# A nanobody against a Pseudomonas carrier domain

The starting design is a nanobody that sets CDR1 and CDR2 against a largely helical face of its target, a carrier domain-containing protein from Pseudomonas. CDR3 and part of the framework lie along neighbouring loops. All structures and binding outcomes here come from computation, not from experiment.

Target sequence: MNRTDIQLYIHSTIEQQLAAQQSDAPHLDLAQLFNCLERLFGVQLDPDRVLRQVSTINDLSRVIQSMTLPDRASA

Starting nanobody: EVQLVESGGGLVQAGGSLGLSCSASGLTSSILLMGWYRQAPGKQREFVARIFDDSLASYADTVKGRFTISRDNAKNTVYLQMNSLKPEDTAVYYCSSLTLRSRSYWGQGTLVTVSS

Here is the predicted structure of the unmutated complex.
Amino acid sequence: MNRTDIQLYIHSTIEQQLAAQQSDAPHLDLAQLFNCLERLFGVQLDPDRVLRQVSTINDLSRVIQSMTLPDRASA
Amino acid sequence: EVQLVESGGGLVQAGGSLGLSCSASGLTSSILLMGWYRQAPGKQREFVARIFDDSLASYADTVKGRFTISRDNAKNTVYLQMNSLKPEDTAVYYCSSLTLRSRSYWGQGTLVTVSS
Repeated sequence: MNRTDIQLYIHSTIEQQLAAQQSDAPHLDLAQLFNCLERLFGVQLDPDRVLRQVSTINDLSRVIQSMTLPDRASA
Repeated sequence: EVQLVESGGGLVQAGGSLGLSCSASGLTSSILLMGWYRQAPGKQREFVARIFDDSLASYADTVKGRFTISRDNAKNTVYLQMNSLKPEDTAVYYCSSLTLRSRSYWGQGTLVTVSS
């Protein structure tokens, strides 16, 4: 899966949480976010480990892409 | 300590334009997204626009086509260009930022008044 598609899914997932929060200060439920991303991409994301490595959408998409590419080696 | 400082508010005639800016300082991690919310008298605060670290933006339906959000990641600054302003756009505009670690921050707000 290419990085742009991964980035779009990450954006969409975050937007869904933020849309539900109405007028309060925006925040992310990281457990829910990472659960959604795990199901979408078929990967395991430990928030504590991931957050030590990433702070941006670009970083997160790279990490997810690397987890979804074992088939590239078989080609 | 994280601080968001808004500027650019003021009085403007309907149909006019106004540019807002907001600078973030004191952050210990990269900002995932920055955005603008607004609160009119007697109403709940509402989302206006947000922009992610990769410059993808989204807007409330009530401002699409009239407002443009942009950011300068090197300066941790977000801008809101407001065109074709209506009296209904009168509100206090709040800058927000959010890091991936779920910390969010608000500015003090800047008043925009659109006269008819």

Numbering is sequential along each chain, without antibody conventions. Mutations are always in the nanobody, and residues on the other side are marked as the target's.

In CDR2, Phe52 rests on the target's His11, Ile14, Glu15 and Ile57, while Arg50 forms a salt bridge with that glutamate. Leu32 and Asp53 meet the target's Thr56 and Ile57, and CDR3 runs from target Pro26 and Leu28 to Leu51 and Ser55. Each candidate is made from, and compared with, the best design so far, called the incumbent.

## The three loops

The first candidate has arginine in place of Ser30, tyrosine in place of Phe52 and asparagine in place of Ser102. Ser30 only grazes target Ser55 and Thr56, Phe52 lies against the helix, and Ser102 hydrogen-bonds to the backbone of target Leu28. Compared with the start, this binder shows a gain in predicted affinity, and all three mutations are carried forward. Arg30 forms a salt bridge with target Asp59, Tyr52 adds a hydrogen bond to target Glu15, and Asn102 keeps the backbone bond. Adding polar partners while preserving packing probably helps, though no mutation can be credited alone.

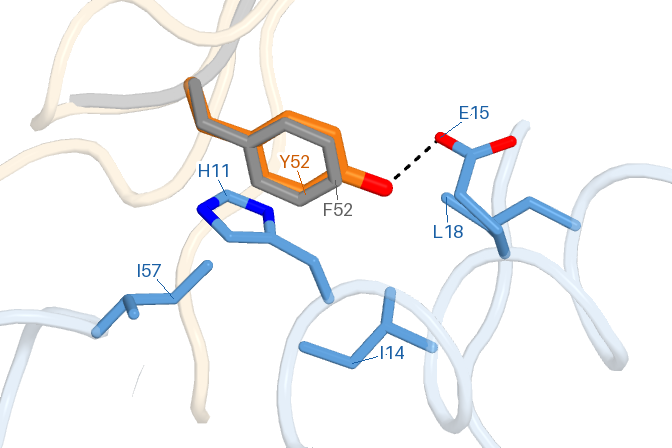
Tyrosine (orange) in place of Phe52 (gray), with the target's His11, Ile14, Glu15, Leu18 and Ile57 in blue. Here and below, any dashes link polar atoms that lie close in one sampled model; the text counts only contacts that most of the models share.

Next come proline in place of Arg30, phenylalanine in place of Leu33 and proline in place of Leu98. Arg30 holds the new salt bridge, Leu33 brushes target Leu18, and Leu98 covers target Pro26 and Leu28. Predicted binding suffers badly. Phe33 gains packing on target Ile14, Leu18 and Leu28, but the salt bridge and position 98's contact with Pro26 disappear. The prolines, which restrict backbone shape, may also distort their loops.

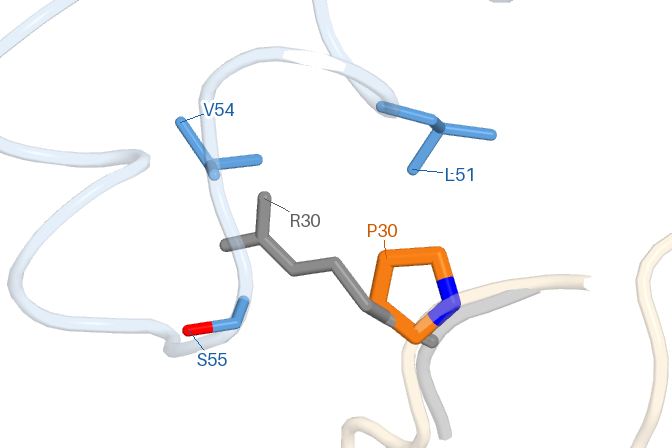
Proline in place of Arg30 near target Leu51, Val54 and Ser55, with the old binder laid onto the new pose.

In CDR3, a candidate tries methionine in place of Leu100, which sits on target Leu51, Val54 and Ser55, and arginine in place of Asn102, the partner of target Leu28. Relative to the incumbent, modelled binding deteriorates. Met100 trades target Val54 for Thr56, and Arg102 finds no lasting contact. A short polar side chain seems better suited to reaching the exposed backbone.

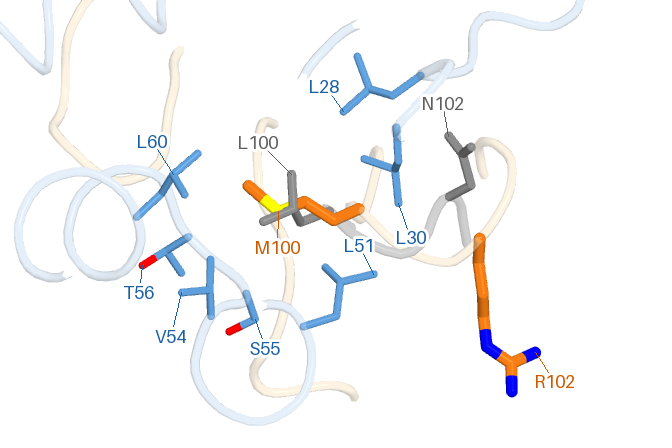
Methionine in place of Leu100 and arginine in place of Asn102, with target Leu28, Leu51, Val54, Ser55 and Thr56.

In CDR1, another has alanine in place of Arg30, the partner of target Asp59, and lysine in place of Leu32, which lies on target Thr56 and Ile57. This variant is expected to be a weaker binder. Ala30 hardly reaches the target and Lys32 makes no stable contact. The salt bridge is gone, and a charged side chain is probably a poor cover for an isoleucine.

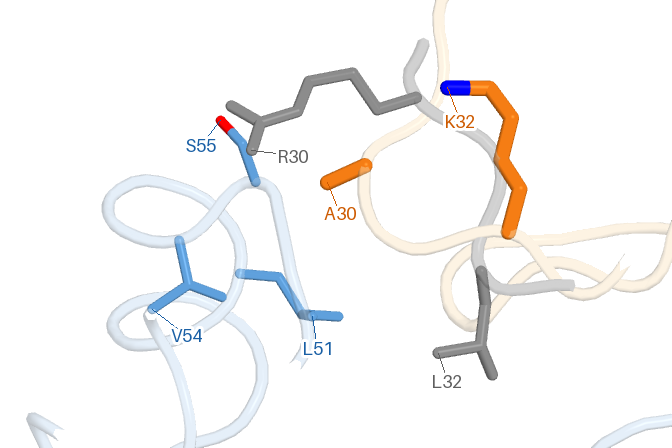
Alanine in place of Arg30 and lysine in place of Leu32, with target Leu51, Val54 and Ser55 and the old binder laid onto the new pose.

## The helix around target His11 and Glu15

Take leucine in place of Tyr52, whose ring spans target His11, Ile14, Glu15 and Ile57, together with histidine in place of Leu56, which touches that same His11. The computed verdict is a severely impaired binder. His56 keeps its contact, but Leu52 loses target Ile14 and Glu15, hydrogen bond included. Leucine likely lacks the breadth for this surface.

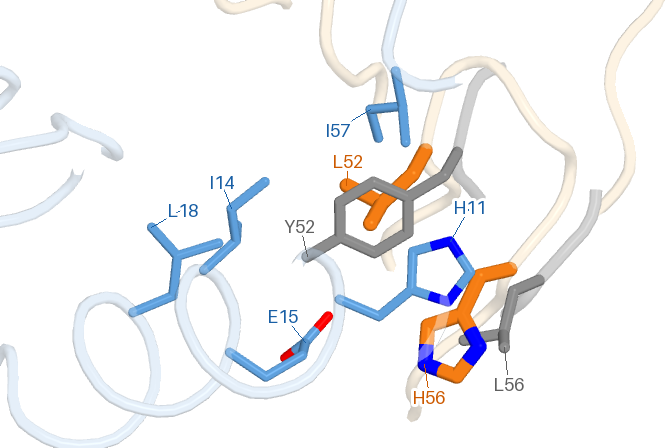
Leucine in place of Tyr52 and histidine in place of Leu56, beside target His11, Ile14, Glu15 and Ile57.

Another candidate has arginine in place of Leu56, again on target His11, and leucine in place of Ser96, which has no regular partner. It shows a gain in predicted affinity and becomes the incumbent. Arg56 extends to target Leu8, and Leu96 reaches target Pro26. Both plausibly enlarge the packed surface: arginine's long hydrocarbon stem can pack even without a salt bridge.

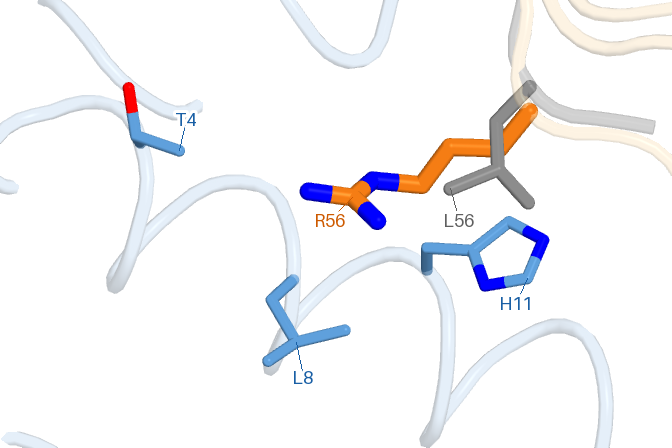
Arginine in place of Leu56, with target Thr4, Leu8 and His11.

Now consider valine in place of Ile31, which skims target Thr56, and isoleucine in place of Tyr52, the ring bonded to target Glu15. Modelled binding suffers heavily. Val31 makes no lasting contact, while Ile52 loses target Ile14 and cannot form the hydrogen bond. As with leucine, an aliphatic side chain appears to be a poor substitute for the ring.

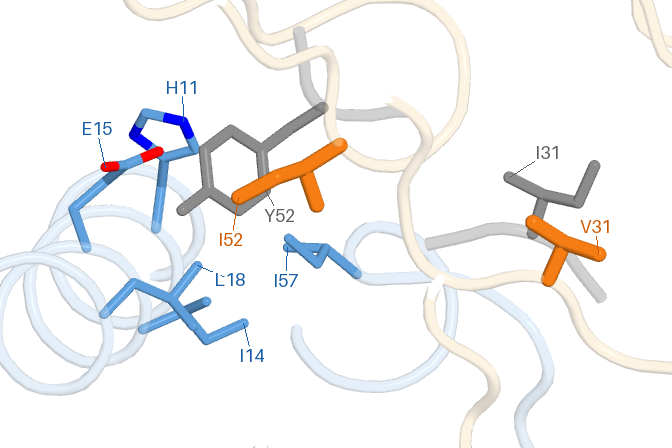
Isoleucine in place of Tyr52 and valine in place of Ile31, with target His11, Ile14, Glu15 and Ile57.

The next pair is serine in place of Arg30, which in this incumbent packs against target Ser55, and lysine in place of Ser58, a hydrogen-bond partner of target Glu15. Predicted binding deteriorates. Ser30 barely reaches the loop, and Lys58 leans on the glutamate without forming a salt bridge. Either change could be responsible; placing opposite charges close together does not ensure that they pair.

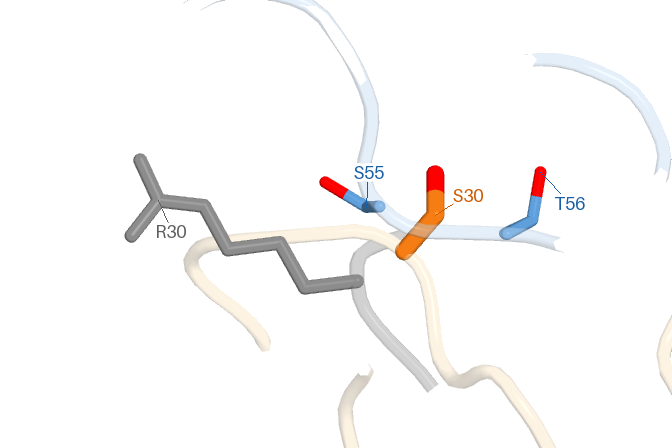
Serine in place of Arg30, beside target Ser55 and Thr56.

A CDR2 candidate combines tryptophan in place of Tyr52, glutamate in place of Asp53 and leucine in place of Arg56. Tyr52 and Arg56 flank target His11, while Asp53 hydrogen-bonds to target Thr56 and the backbone of Ile57 and Asn58. The variant is predicted to be a much weaker binder. Trp52 retains the tyrosine's contacts, Glu53 keeps the backbone bonds but loses the one to Thr56, and Leu56 gives up target Leu8. These modest losses do not fully explain so large a drop.

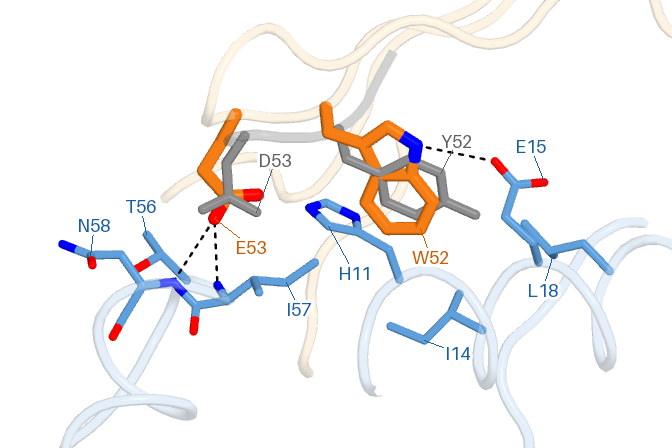
Tryptophan in place of Tyr52 and glutamate in place of Asp53, with target His11, Glu15, Thr56, Ile57 and Asn58.

## The target's Leu51 to Asp59 stretch and the adjoining helix

Here we have asparagine in place of Asp53, tyrosine in place of Asp54 and proline in place of Leu100. Asp53 holds its hydrogen-bond network, Asp54 lightly touches target Gln7, His11 and Ile57, and Leu100 packs on target Leu51 and Ser55. The computed verdict is a greatly impaired binder. No reliable pose emerges, so there are no new contacts to read. Disturbing both CDR2 and CDR3 along this stretch may be the cause.

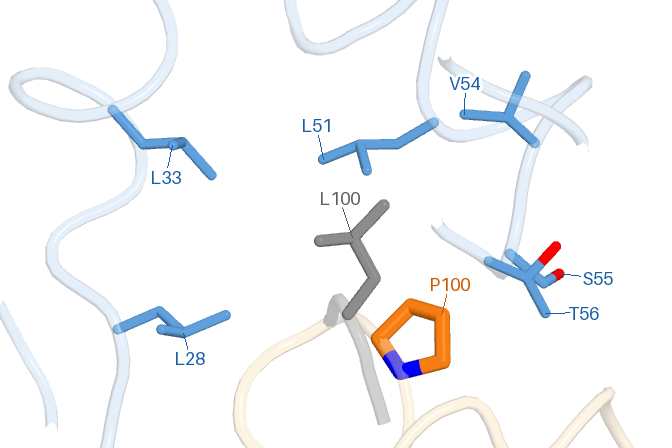
Proline in place of Leu100 near target Leu51, Val54 and Ser55, with the variant laid onto the earlier design's pose.

Another candidate has alanine in place of Ser58, which hydrogen-bonds to target Glu15, and glutamate in place of Arg103, which has no consistent target contact. It shows a gain in predicted affinity, and both mutations join the incumbent. Ala58 only brushes the glutamate, and Glu103 has no steady partner either. The contacts do not explain the gain, but they suggest the serine's hydrogen bond is dispensable.

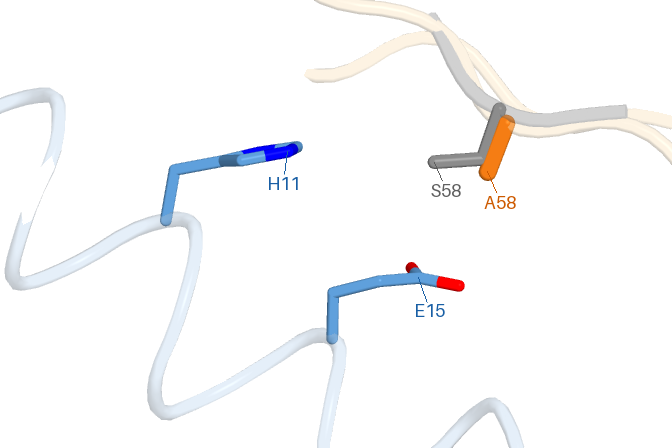
Alanine in place of Ser58, beside target His11 and Glu15.

Next is asparagine in place of both Leu32, which covers target Ile14, Thr56 and Ile57, and Asp53, which bonds to target Thr56, Ile57 and Asn58. Predicted binding suffers sharply. Asn32 gains backbone hydrogen bonds but leaves both isoleucines unpacked, and Asn53 loses the whole network. Aspartate's charged carboxylate is probably a better acceptor for backbone NH groups at a helix start than a neutral amide.

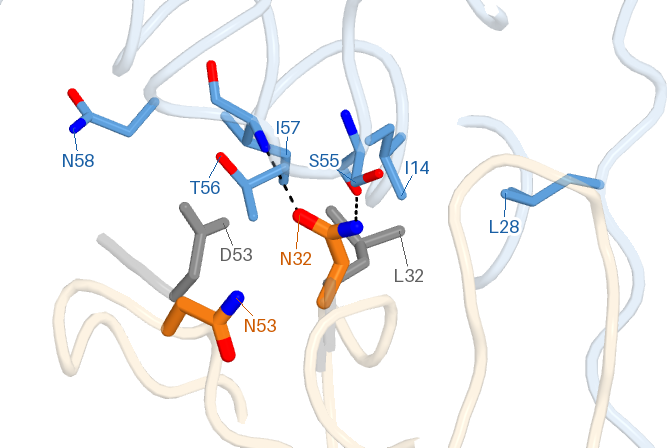
Asparagine in place of Leu32 and Asp53, with target Ile14, Ser55, Thr56, Ile57 and Asn58.

A further candidate has threonine in place of Asp53, the centre of that network, and aspartate in place of Leu100, which packs on target Leu51 and shares a backbone hydrogen bond with target Ser55. Modelled binding deteriorates greatly, and the binder cannot be placed with confidence. Removing the carboxylate from a polar site while putting one against a leucine plausibly mismatches both.

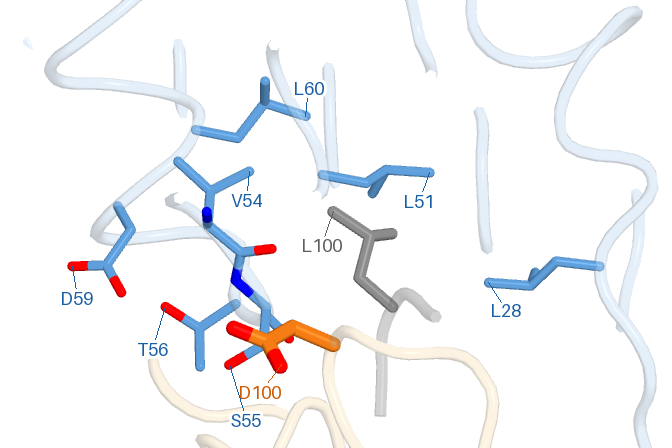
Aspartate in place of Leu100 near target Leu51, Val54 and Ser55, with the variant laid onto the earlier design's pose.

## The central ring and the rim of the interface

Leucine in place of Tyr52, the ring on the target helix, is now paired with serine in place of Leu96, which touches target Pro26. This variant is expected to bind more weakly than the incumbent. Ser96 still contacts the proline, whereas Leu52 loses target Ile57 and the bond to Glu15. That points toward the missing ring, without isolating it.

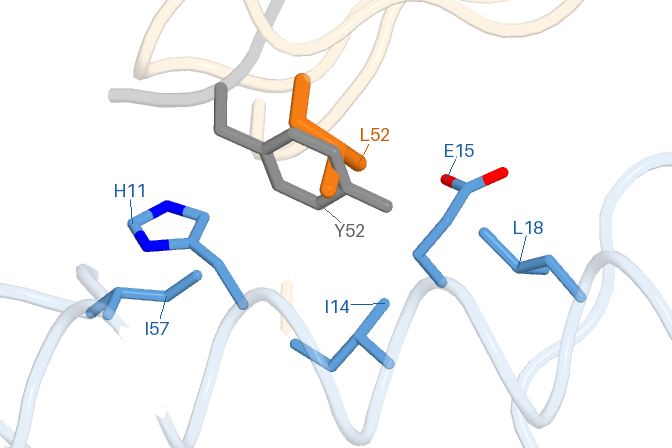
Leucine in place of Tyr52, with target His11, Ile14, Glu15 and Ile57.

Consider valine in place of Ser29, leucine in place of Arg30 and proline in place of Leu98. Ser29 grazes target Ser55, Arg30 bonds to target Ser55 and Asp59, and Leu98 covers target Pro26 and Leu28. The computed verdict is a strongly impaired binder. Val29 has no stable contact, Leu30 only packs on Ser55, and Pro98 shifts from Pro26 to target His27. The lost salt bridge and an altered CDR3 may both contribute.

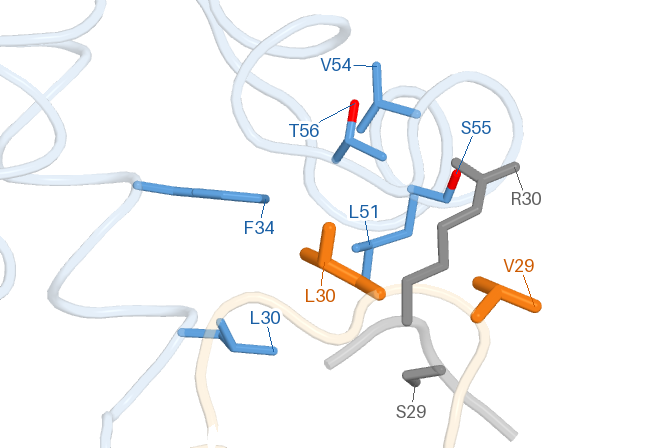
Leucine in place of Arg30 and valine in place of Ser29 near target Leu51, Val54, Ser55 and Thr56, with the old binder laid onto the new pose.

Another candidate has serine in place of Arg30, paired with target Asp59, and phenylalanine in place of Arg56, lying on target Leu8 and His11. It shows a loss of predicted affinity. Ser30 forms no salt bridge, and Phe56 reaches only the histidine. At both sites, arginine's reach seems useful.

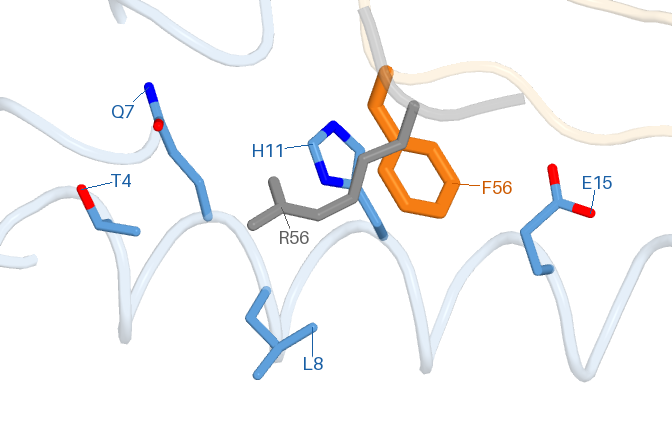
Phenylalanine in place of Arg56, with target Leu8, His11 and Glu15.

Then come asparagine in place of Arg30, serine in place of Thr99 and proline in place of Asn102. Arg30 pairs with target Asp59, Thr99 skims target Leu28 and Ser55, and Asn102 packs on target His27 and Leu28, bonding to the latter's backbone. Predicted binding suffers greatly. Asn30 hydrogen-bonds to Ser55 but misses Asp59, Ser99 remains peripheral, and Pro102 loses its contacts. Proline cannot donate a hydrogen bond, which likely compounds the loss of the salt bridge.

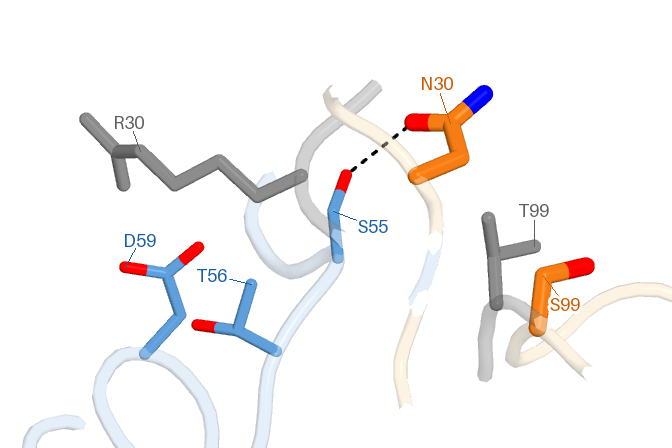
Asparagine in place of Arg30 and serine in place of Thr99, with target Ser55, Thr56 and Asp59.

## The whole interface

The best design carries Arg30, Tyr52, Arg56, Ala58, Leu96, Asn102 and Glu103. It has a confidently modelled interface and is predicted to bind far better than the start.

Final nanobody: EVQLVESGGGLVQAGGSLGLSCSASGLTSRILLMGWYRQAPGKQREFVARIYDDSRAAYADTVKGRFTISRDNAKNTVYLQMNSLKPEDTAVYYCLSLTLRNESYWGQGTLVTVSS

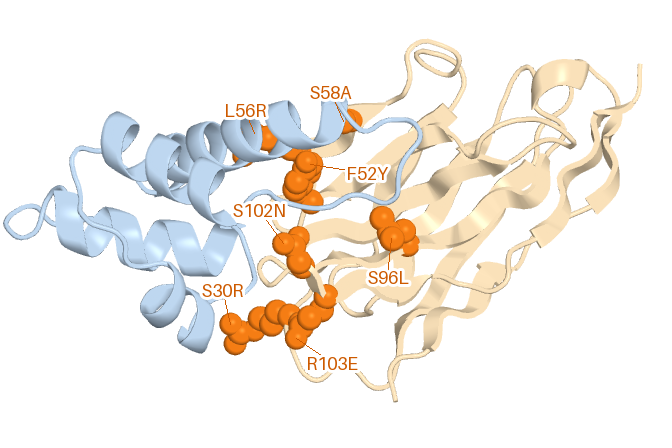
The final complex, with the target pale blue, the binder pale orange and side chains that differ from the start as orange spheres.

Because mutations came in groups, individual preferences are inferences. On the target helix, the predictions favor tyrosine at binder position 52, giving broad packing and a hydrogen bond to target Glu15, with Arg50 pairing with that glutamate and Arg56 reaching target Leu8. Around target Thr56 to Asp59, they favor aspartate at 53 for the exposed backbone, leucine at 32 for Ile57, and arginine at 30 for Asp59. In CDR3, they favor leucines at 96, 98 and 100 against target Pro26, Leu28 and Leu51, and a short polar residue at 102 for the Leu28 backbone.

The predictions argue against aliphatic residues at 52, polar or charged replacements for Leu32 and Leu100, prolines in the contacting loops, and even close chemical relatives of Asp53.